# Designing a minibinder for a TusE/DsrC/DsvC family protein

The target is a TusE/DsrC/DsvC family sulfur relay protein from Gammaproteobacteria.

Target sequence: MSDSGDFIEQYDRPAVSDPSDPFAGLDPWDEEKARQLAAEEGIELTDDHWQILRALRAHYAEREGKLQAVETLRFMEEQVRSHQLKDLYKLFPNGPVRQATKIAGIPTPHEAVDPHFGSVM

Starting binder: SLKALKKRRFEIMKRVAEKLELPIPKEDKDGNPVPGPGFMGPNSLAIEMAKDPKDRKELKEVIKQIEKAQ

This is the structural model for those sequences.
Amino acid sequence: MSDSGDFIEQYDRPAVSDPSDPFAGLDPWDEEKARQLAAEEGIELTDDHWQILRALRAHYAEREGKLQAVETLRFMEEQVRSHQLKDLYKLFPNGPVRQATKIAGIPTPHEAVDPHFGSVM
Amino acid sequence: SLKALKKRRFEIMKRVAEKLELPIPKEDKDGNPVPGPGFMGPNSLAIEMAKDPKDRKELKEVIKQIEKAQ
Repeated sequence: MSDSGDFIEQYDRPAVSDPSDPFAGLDPWDEEKARQLAAEEGIELTDDHWQILRALRAHYAEREGKLQAVETLRFMEEQVRSHQLKDLYKLFPNGPVRQATKIAGIPTPHEAVDPHFGSVM
Repeated sequence: SLKALKKRRFEIMKRVAEKLELPIPKEDKDGNPVPGPGFMGPNSLAIEMAKDPKDRKELKEVIKQIEKAQ
């Protein structure tokens, strides 16, 4: 009886709640908004940009909205075909983490929450 | 002095950018990086980008000194 399997799937998928949705507090985002934000940064989006932006939004969701700057830079470096920072900078010349998180419509990671750098007492 | 420490930080950042084949970032008169090509943003990212262990160590130390002086 496939009805019980379908029925269980319906009830086993909890409704998305505001506390569990990392996008709930963010402005609406679509491809037109991304192009607007990119234009503010002087960037014309190519397929290589889109690959990184979509991966970055998926990564943001996977991390439950908790991105850190260093980890995000490493993640983005891996999304470039060459895995080289110079090629990431060709796509986002003025600071890849800041520019890409802005254009992707997600919060830019804040340095102040990273205890790695010895500045936290 | 704080200005001298910021100039030291910027010299290390230039060396990091050179090793990564990035555009060389620019500084203002006080040693603060200016936004534009090659800009590294926060200190944490500059440290991560410093792949040479000597550069990374020097950068961490000067950043710590800047934070103490502010």

All structures and changes in binding described here are computational predictions, not experimental observations.

## The second helix and the loop leading into it

Design 1 makes Leu22→Ile/Leu45→Glu/Glu67→Lys in the starting binder, and predicted binding is improved. In the long loop between the binder's first two helices, Ile22 packs against target Lys86 and Tyr89, as leucine does. In the second helix, Leu45 lies against target Ala69, Val70, Leu73 and Val97, whereas Glu45 retains only Ala69 and Val97. Lys67, in the third helix, has no lasting contact. A charge on a hydrophobic patch is usually costly, and the contacts do not explain the gain. This design becomes the template, the best so far and the basis for further edits.

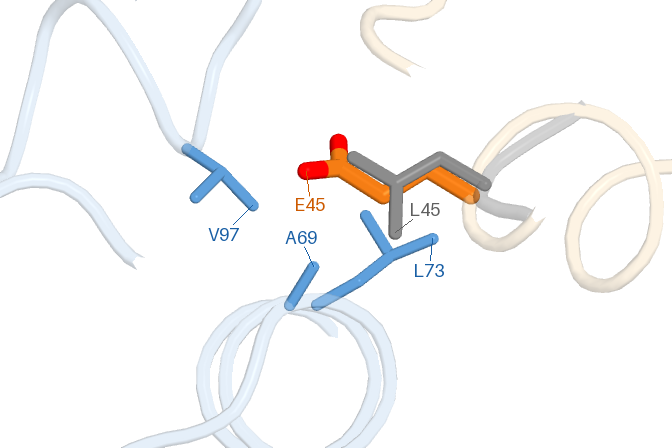
Leu45→Glu near target Ala69, Leu73 and Val97, with the old binder overlaid on the new pose (old side chain gray, new orange, target residues blue). Here and below, any dashes link polar atoms that lie close in one sampled model; the text goes by what most predictions agree on, which may be fewer bonds.

Design 2, Phe39→Tyr/Pro42→Ser/Glu45→Ile, ranks better than the template. In the loop, Tyr39 keeps the backbone hydrogen bond to target Tyr89 and adds packing on Phe117. Pro42 only rests against target Glu111, but Ser42 hydrogen bonds to its backbone and packs on Ala112. Ile45 puts a nonpolar side chain against target Ala69 and Leu73. The binder also shifts: its Arg9 bonds to the backbone of target Phe117, Met13 packs on that residue, and Gly41 pairs backbones with target Asp114. Any of the edits may contribute, and all three pass into the new template.

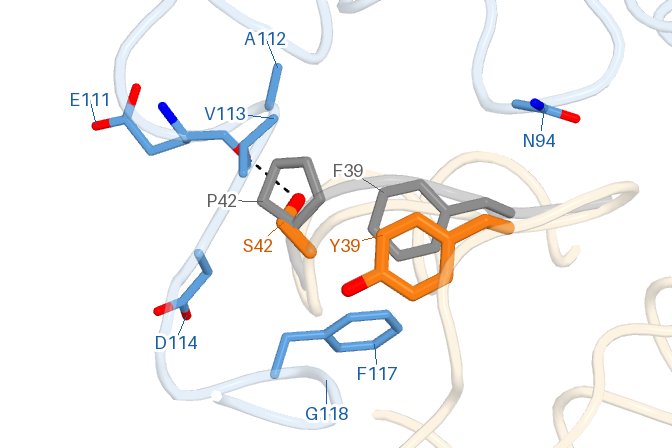
Phe39→Tyr/Pro42→Ser with target Glu111, Ala112, Asp114 and Phe117.

Design 3 carries Ile22→Asn/Gly36→Leu/Ser42→Asp and falls far behind in the prediction. No reliable pose emerges, so only the template's contacts can guide us. Asparagine removes a nonpolar partner of target Tyr89, and leucine adds bulk near target Pro93 and Asn94. Aspartate brings a negative charge beside target Glu111, which may repel it. The template stays.

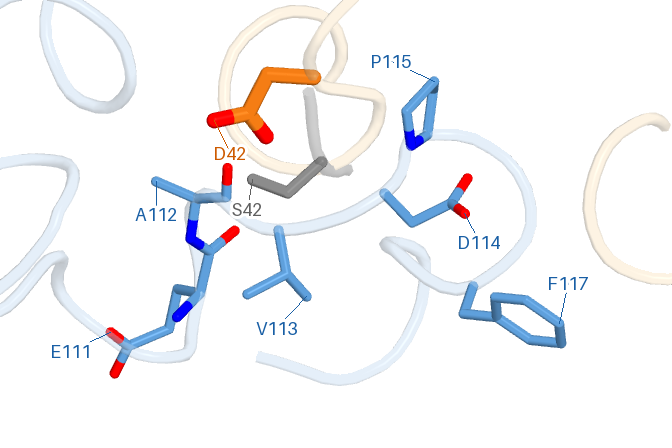
Ser42→Asp beside target Glu111, Ala112 and Asp114.

## The long loop and its flanking helices

With Gly38→Trp/Met40→Val/Gly41→Leu, design 4 ranks far worse. In the template, Gly38 and Gly41 pair backbones with target Pro93 and Asp114. Both bonds disappear: Trp38 only grazes target Phe117 and Ser119, while Leu41 packs on Phe117. As the binder shifts, Val40, replacing a loosely engaged methionine, takes over the bond to target Tyr89 from Tyr39. Glycine permits close approaches and unusual backbone angles, which this loop may need.

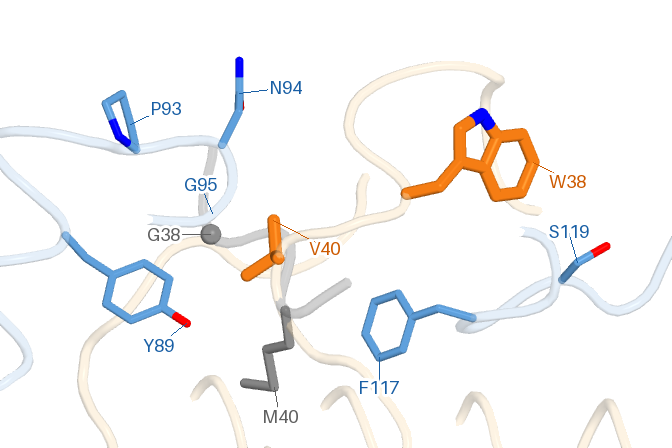
Met40→Val/Gly38→Trp with target Tyr89, Pro93, Phe117 and Ser119.

Computed binding goes down in design 5, Met13→Arg/Ile22→Val/Ser44→Ile. Val22 still packs on target Tyr89 and adds Lys86, and Ile44 packs on target Val70 and Glu111, which serine only brushes. Arg13, however, loses methionine's contact with target Phe117, and the binder's Arg9 and Pro33 let go of it too. Loosening the hold on that aromatic ring plausibly outweighs the new packing.

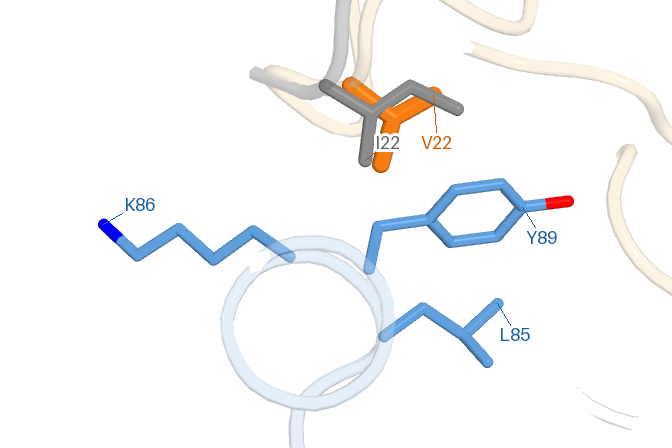
Ile22→Val beside target Leu85, Lys86 and Tyr89.

Design 6, Asn32→Phe/Gly38→Asn/Asn43→Tyr, is far inferior by the score and cannot be placed with confidence. The template's Asn32 and Asn43 lie against target Gly118 and Phe117, where aromatic rings may be too large. The Gly38 edit may again disturb the backbone bond to target Pro93.

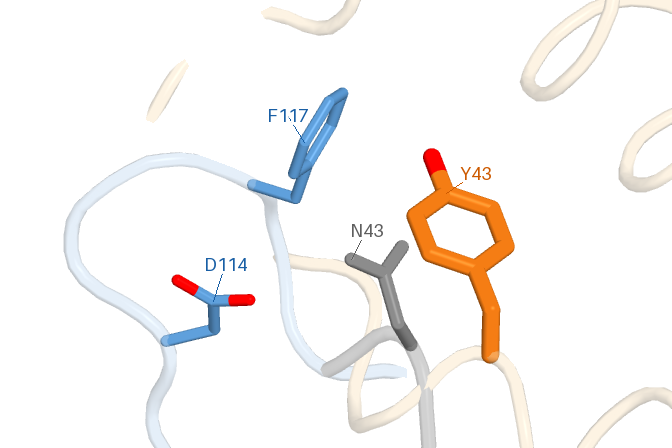
Asn43→Tyr near target Asp114 and Phe117.

In design 7, Asp28→Glu/Val34→Met/Met40→Glu, predicted binding is greatly reduced. Asp28 hydrogen bonds to target Ser119, but the longer glutamate finds no stable partner. Neither does Met34, where valine only skims Ser119. Glu40 reaches target Gly95, Pro96 and Val97 and bonds to the backbone of Val97 and Arg98. Meanwhile the binder moves, losing the Gly38 and Tyr39 backbone bonds and the packing of Leu20 on target Leu85. The new bonds apparently fail to compensate.

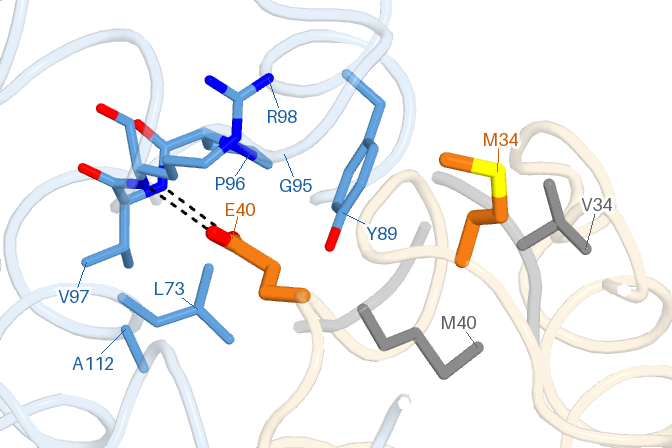
Met40→Glu/Val34→Met with target Tyr89, Gly95, Pro96, Val97 and Arg98.

## The patch at target Ala69 and Leu73

Design 8 introduces Gly36→Phe/Gly41→Tyr/Ile45→Trp and ranks much worse, with no dependable pose. Two loop glycines acquire rings, including the one that bonds to target Asp114. Tryptophan must also fit where isoleucine meets target Ala69 and Leu73. Crowding is a reasonable inference, although its source is unresolved.

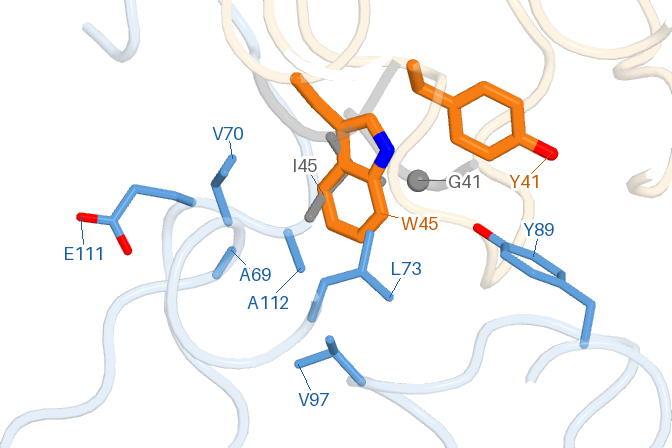
Ile45→Trp/Gly41→Tyr with target Ala69, Leu73, Tyr89 and Ala112.

For design 9, Ile45→Phe/Glu48→Arg/Lys51→Arg, computed binding drops sharply. Phe45 covers more of the target than isoleucine, adding Val70, Glu111 and Ala112, and Arg51 preserves lysine's salt bridge with target Glu77. Arg48, though, gives up glutamate's salt bridge with target Arg74 and its packing on Leu73, keeping only Val70. The binder's Arg9 and Met13 also leave target Phe117. Placing a positive charge near Arg74 is a likely liability, but the larger ring at 45 may share responsibility.

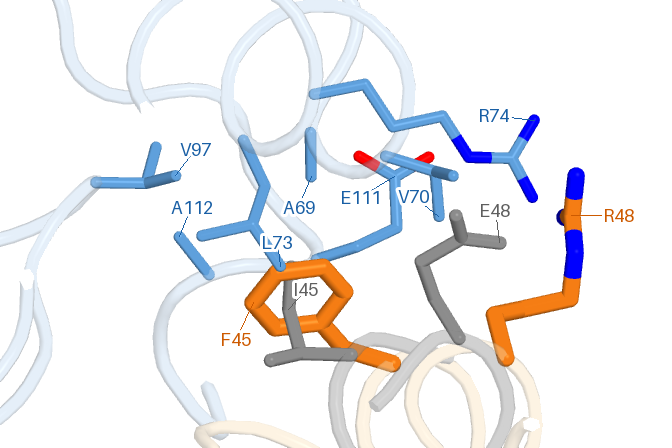
Ile45→Phe/Glu48→Arg with target Ala69, Val70, Leu73 and Arg74.

## The surface around target Tyr89

Design 10, Val34→Leu/Gly38→Leu/Gly41→Glu, comes out far behind in the prediction. Glu41 retains the backbone bond to target Asp114, adds a bond to Tyr89 and packs on Phe117. Leu34 has no persistent contact, and Leu38 loses the bond to target Pro93. The binder's Tyr39 also releases both Tyr89 and Phe117. Position 41 can evidently hold a side chain and keep its bond, but in this combination the neighboring contacts suffer.

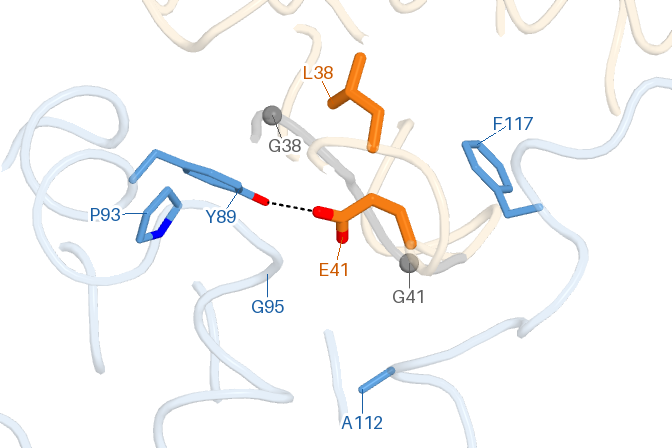
Gly41→Glu/Gly38→Leu with target Tyr89, Pro93 and Phe117.

Design 11 combines Arg9→Leu/Glu21→Tyr/Gly41→Leu, and predicted binding is much reduced. Its pose is uncertain, but the chemistry suggests several costs. Leucine cannot supply arginine's side-chain bond to the backbone of target Phe117, tyrosine cannot replace Glu21's salt bridge with target Lys86, and Leu41 adds bulk where the template pairs with target Asp114.

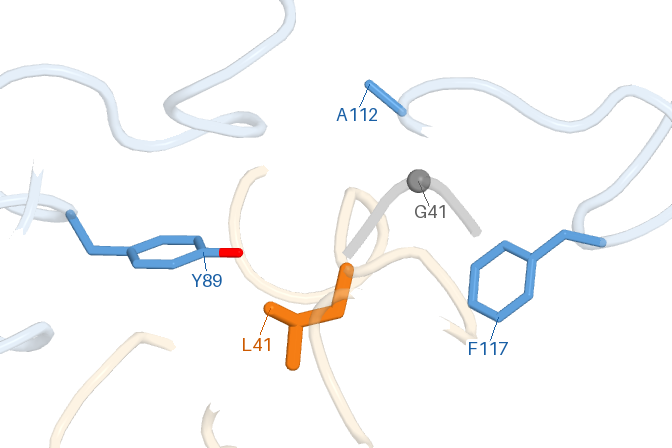
Gly41→Leu overlaid on the template's pose, near target Tyr89, Ala112 and Phe117.

After Ile22→Leu/Gly36→Ala/Tyr39→Glu, design 12 is far inferior by the score. Leu22 keeps target Tyr89 and adds Leu85, while Ala36, like glycine, makes only glancing contact. Glu39 abandons target Tyr89 and Phe117 to pack on Gly95 and Val97 and bond to the backbone of Val97 and Arg98. The binder also loses the Arg9 and Gly41 hydrogen bonds and the Met13 packing. As in design 7, a glutamate drawn to this target backbone may be pulling the loop out of position.

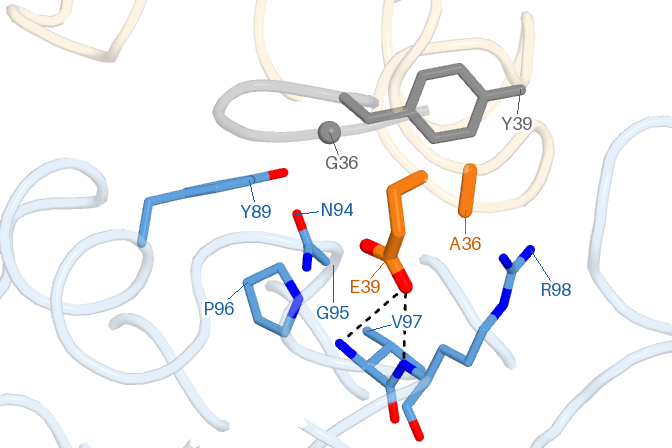
Tyr39→Glu/Gly36→Ala near target Tyr89, Gly95, Val97 and Arg98, with the old binder overlaid on the new pose.

Design 13, Ile22→Met/Gly36→Ala/Asn43→Tyr, ranks far worse and yields no trustworthy pose. Methionine remains nonpolar, so it could in principle pack on target Tyr89 as isoleucine does. Ala36 and Tyr43 each appear in an earlier low-ranking design, which raises suspicion without isolating either. Tyr43 may crowd target Phe117.

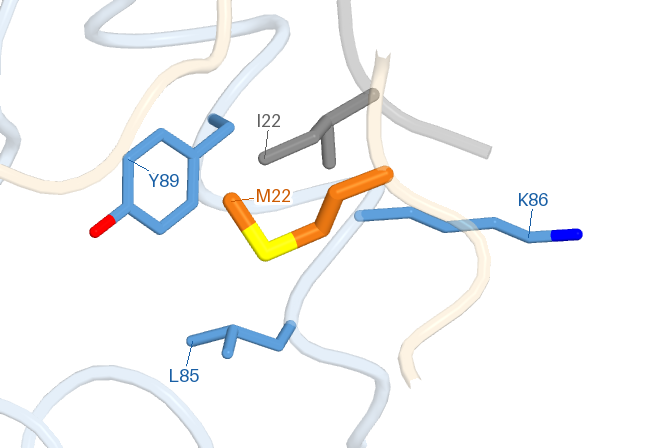
Ile22→Met beside target Leu85, Lys86 and Tyr89.

Computed binding falls steeply with design 14, Arg9→Trp/Glu21→Met/Met40→Lys, and the binder's placement is unresolved. As in design 11, the edits remove the arginine that bonds to target Phe117 and the glutamate that pairs with target Lys86. Lys40 also puts a charge where methionine lightly touches target Tyr89, Ala112 and Phe117, a largely nonpolar setting that may suit it poorly.

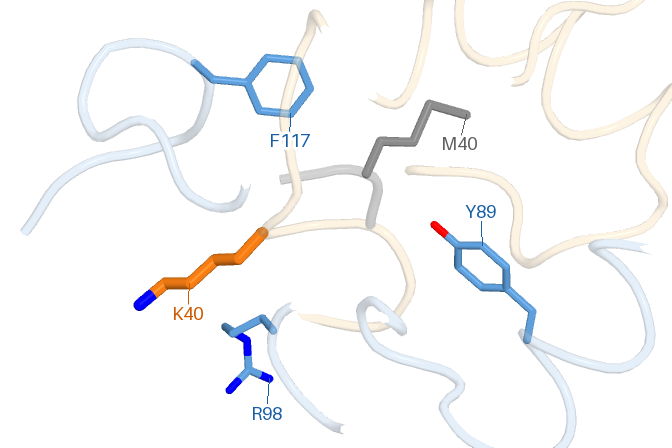
Met40→Lys overlaid on the template's pose, near target Tyr89, Arg98 and Phe117.

## The target loops at Pro93 and Phe117

Design 15 makes Pro33→Thr/Pro37→Gln/Asn43→Lys and ranks much worse. Pro33 packs on target Phe117 and pairs backbones with Ser119, and threonine does neither. Lys43 loses asparagine's contact with Phe117, while Gln37 stays peripheral, brushing target Asn94. The binder shifts and its Arg9 and Gly38 bonds break. Prolines restrict backbone motion, so removing two may leave the loop less ready to fit.

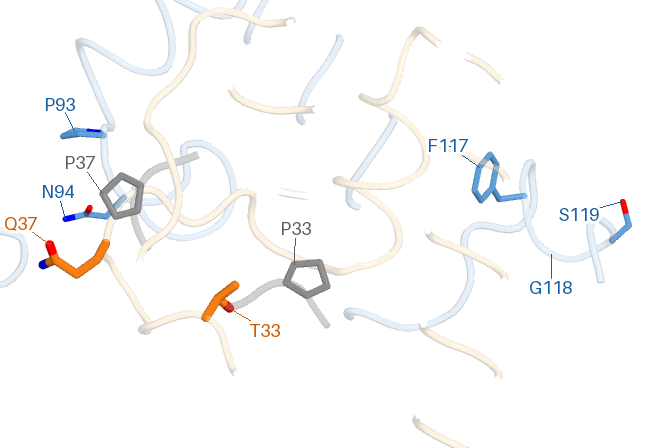
Pro37→Gln/Pro33→Thr with target Pro93, Asn94, Phe117 and Ser119.

Predicted binding is strongly reduced in design 16, Leu20→Trp/Asp28→Tyr/Ser42→Ile, which has no convincing pose. Tryptophan greatly enlarges the side chain that meets target Leu85. The other edits replace small polar residues that bond to target Ser119 and the backbone of Glu111. Bulkier side chains may simply not fit these sites.

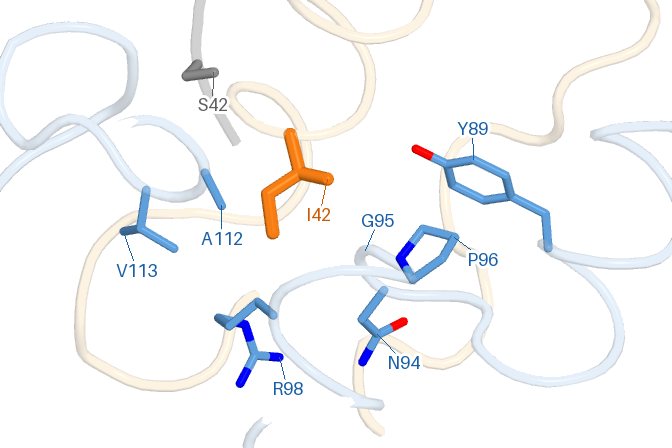
Ser42→Ile overlaid on the template's pose, near target Tyr89, Gly95, Ala112 and Val113.

Design 17, Gly38→Ser/Tyr39→His/Glu48→Ile, lands far behind in the prediction. The binder shifts, and the backbone bond to target Tyr89 now comes from Ser38, which no longer pairs with Pro93. His39 moves to target Gly95 and Val97, much as Glu39 does in design 12. Ile48 touches only target Val70 and cannot form the Arg74 salt bridge. The loop appears to have slipped by one residue, so even a small side chain at 38 is suspect.

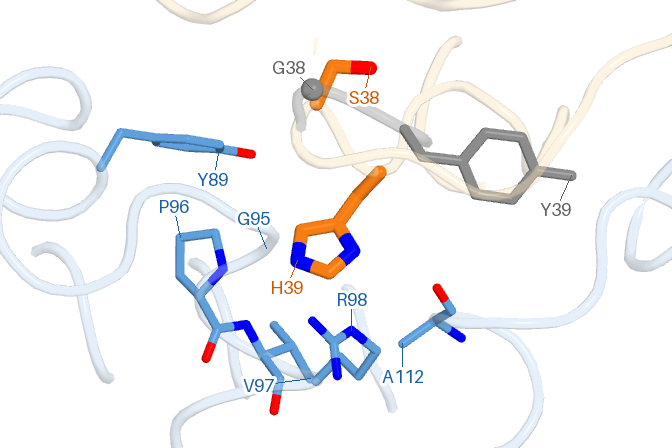
Tyr39→His/Gly38→Ser near target Tyr89, Gly95 and Val97, with the old binder overlaid on the new pose.

With Arg9→Leu/Pro33→Ile/Gly36→Pro, design 18 is much inferior by the score. Leu9 still packs on target Phe117 but cannot bond to its backbone, and Ile33 loses both Phe117 and Ser119. Pro36 gains packing on target Asn94, yet the shifted binder loses the Gly38 bond to Pro93 and the Tyr39 contact with Phe117. Nonpolar character alone seems insufficient around this ring.

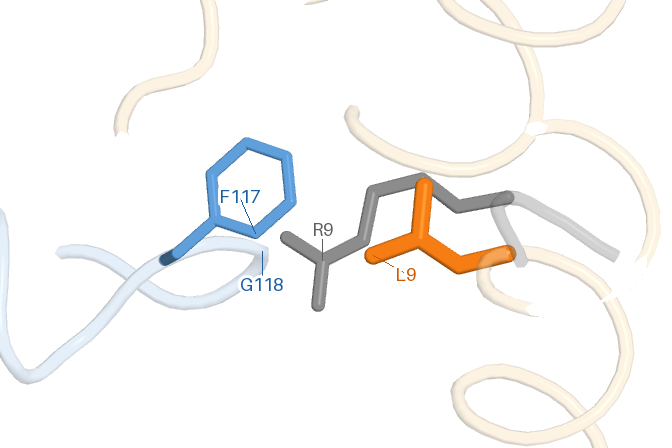
Arg9→Leu beside target Phe117 and Gly118.

Design 19 carries Arg9→Gln/Asp28→Glu/Gly38→Lys, and computed binding goes down sharply. Gln9 can donate hydrogen bonds but is shorter than arginine and only grazes target Phe117. Glu28 again misses target Ser119, and Lys38 has no lasting contact in place of the Pro93 bond. In the shifted pose, the binder's Pro33 and Tyr39 also leave Phe117. Side-chain length probably matters here as well as polarity.

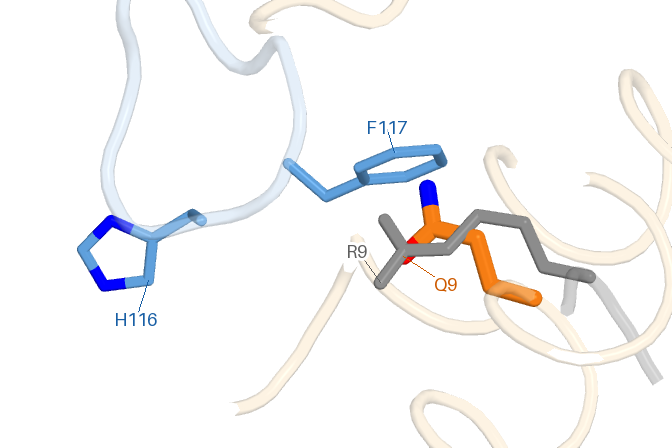
Arg9→Gln beside target His116 and Phe117.

## What the target wants from a binder

The best overall is design 2, which ranks far better than the starting binder and has a confidently predicted interface. Its net edits are Leu22→Ile/Phe39→Tyr/Pro42→Ser/Leu45→Ile/Glu67→Lys.

Final binder: SLKALKKRRFEIMKRVAEKLEIPIPKEDKDGNPVPGPGYMGSNSIAIEMAKDPKDRKELKEVIKQIKKAQ

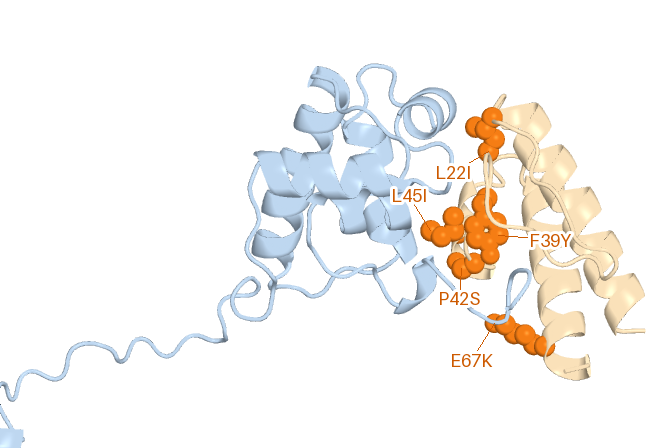
The whole final complex, with the target pale blue, the binder pale orange and side chains that differ from the start as orange spheres.

Because every design changes several residues together, the preferences at single positions are inferences. The predictions favor surrounding target Phe117 with binder Arg9, Met13, Pro33, Tyr39 and Asn43, with the long arginine also bonding to its backbone. They favor a loop that keeps its shape: Gly38 pairs with target Pro93, Gly41 with Asp114, and Pro33 with Ser119, while the backbone of Tyr39 bonds to Tyr89. Small polar side chains suit binder positions 28 and 42, where aspartate reaches target Ser119 and serine the backbone of Glu111.

On the target's helices, the predictions favor medium-sized nonpolar side chains: binder Ile45 against Ala69 and Leu73, and Leu20, Ile22 and Met49 against Leu85 and Tyr89. Complementary charges complete the fit, with binder Glu21, Glu48 and Lys51 meeting target Lys86, Arg74 and Glu77, respectively.

The modelled results argue against replacing the loop glycines at 36, 38 and 41 or Pro33, putting an aromatic ring at 43 or 45, and giving up Arg9 or the acidic residues at 21 and 48. New contacts, such as those to target Val97 and Arg98, are not favored when they come at the expense of the loop's backbone bonds and the hold on Phe117.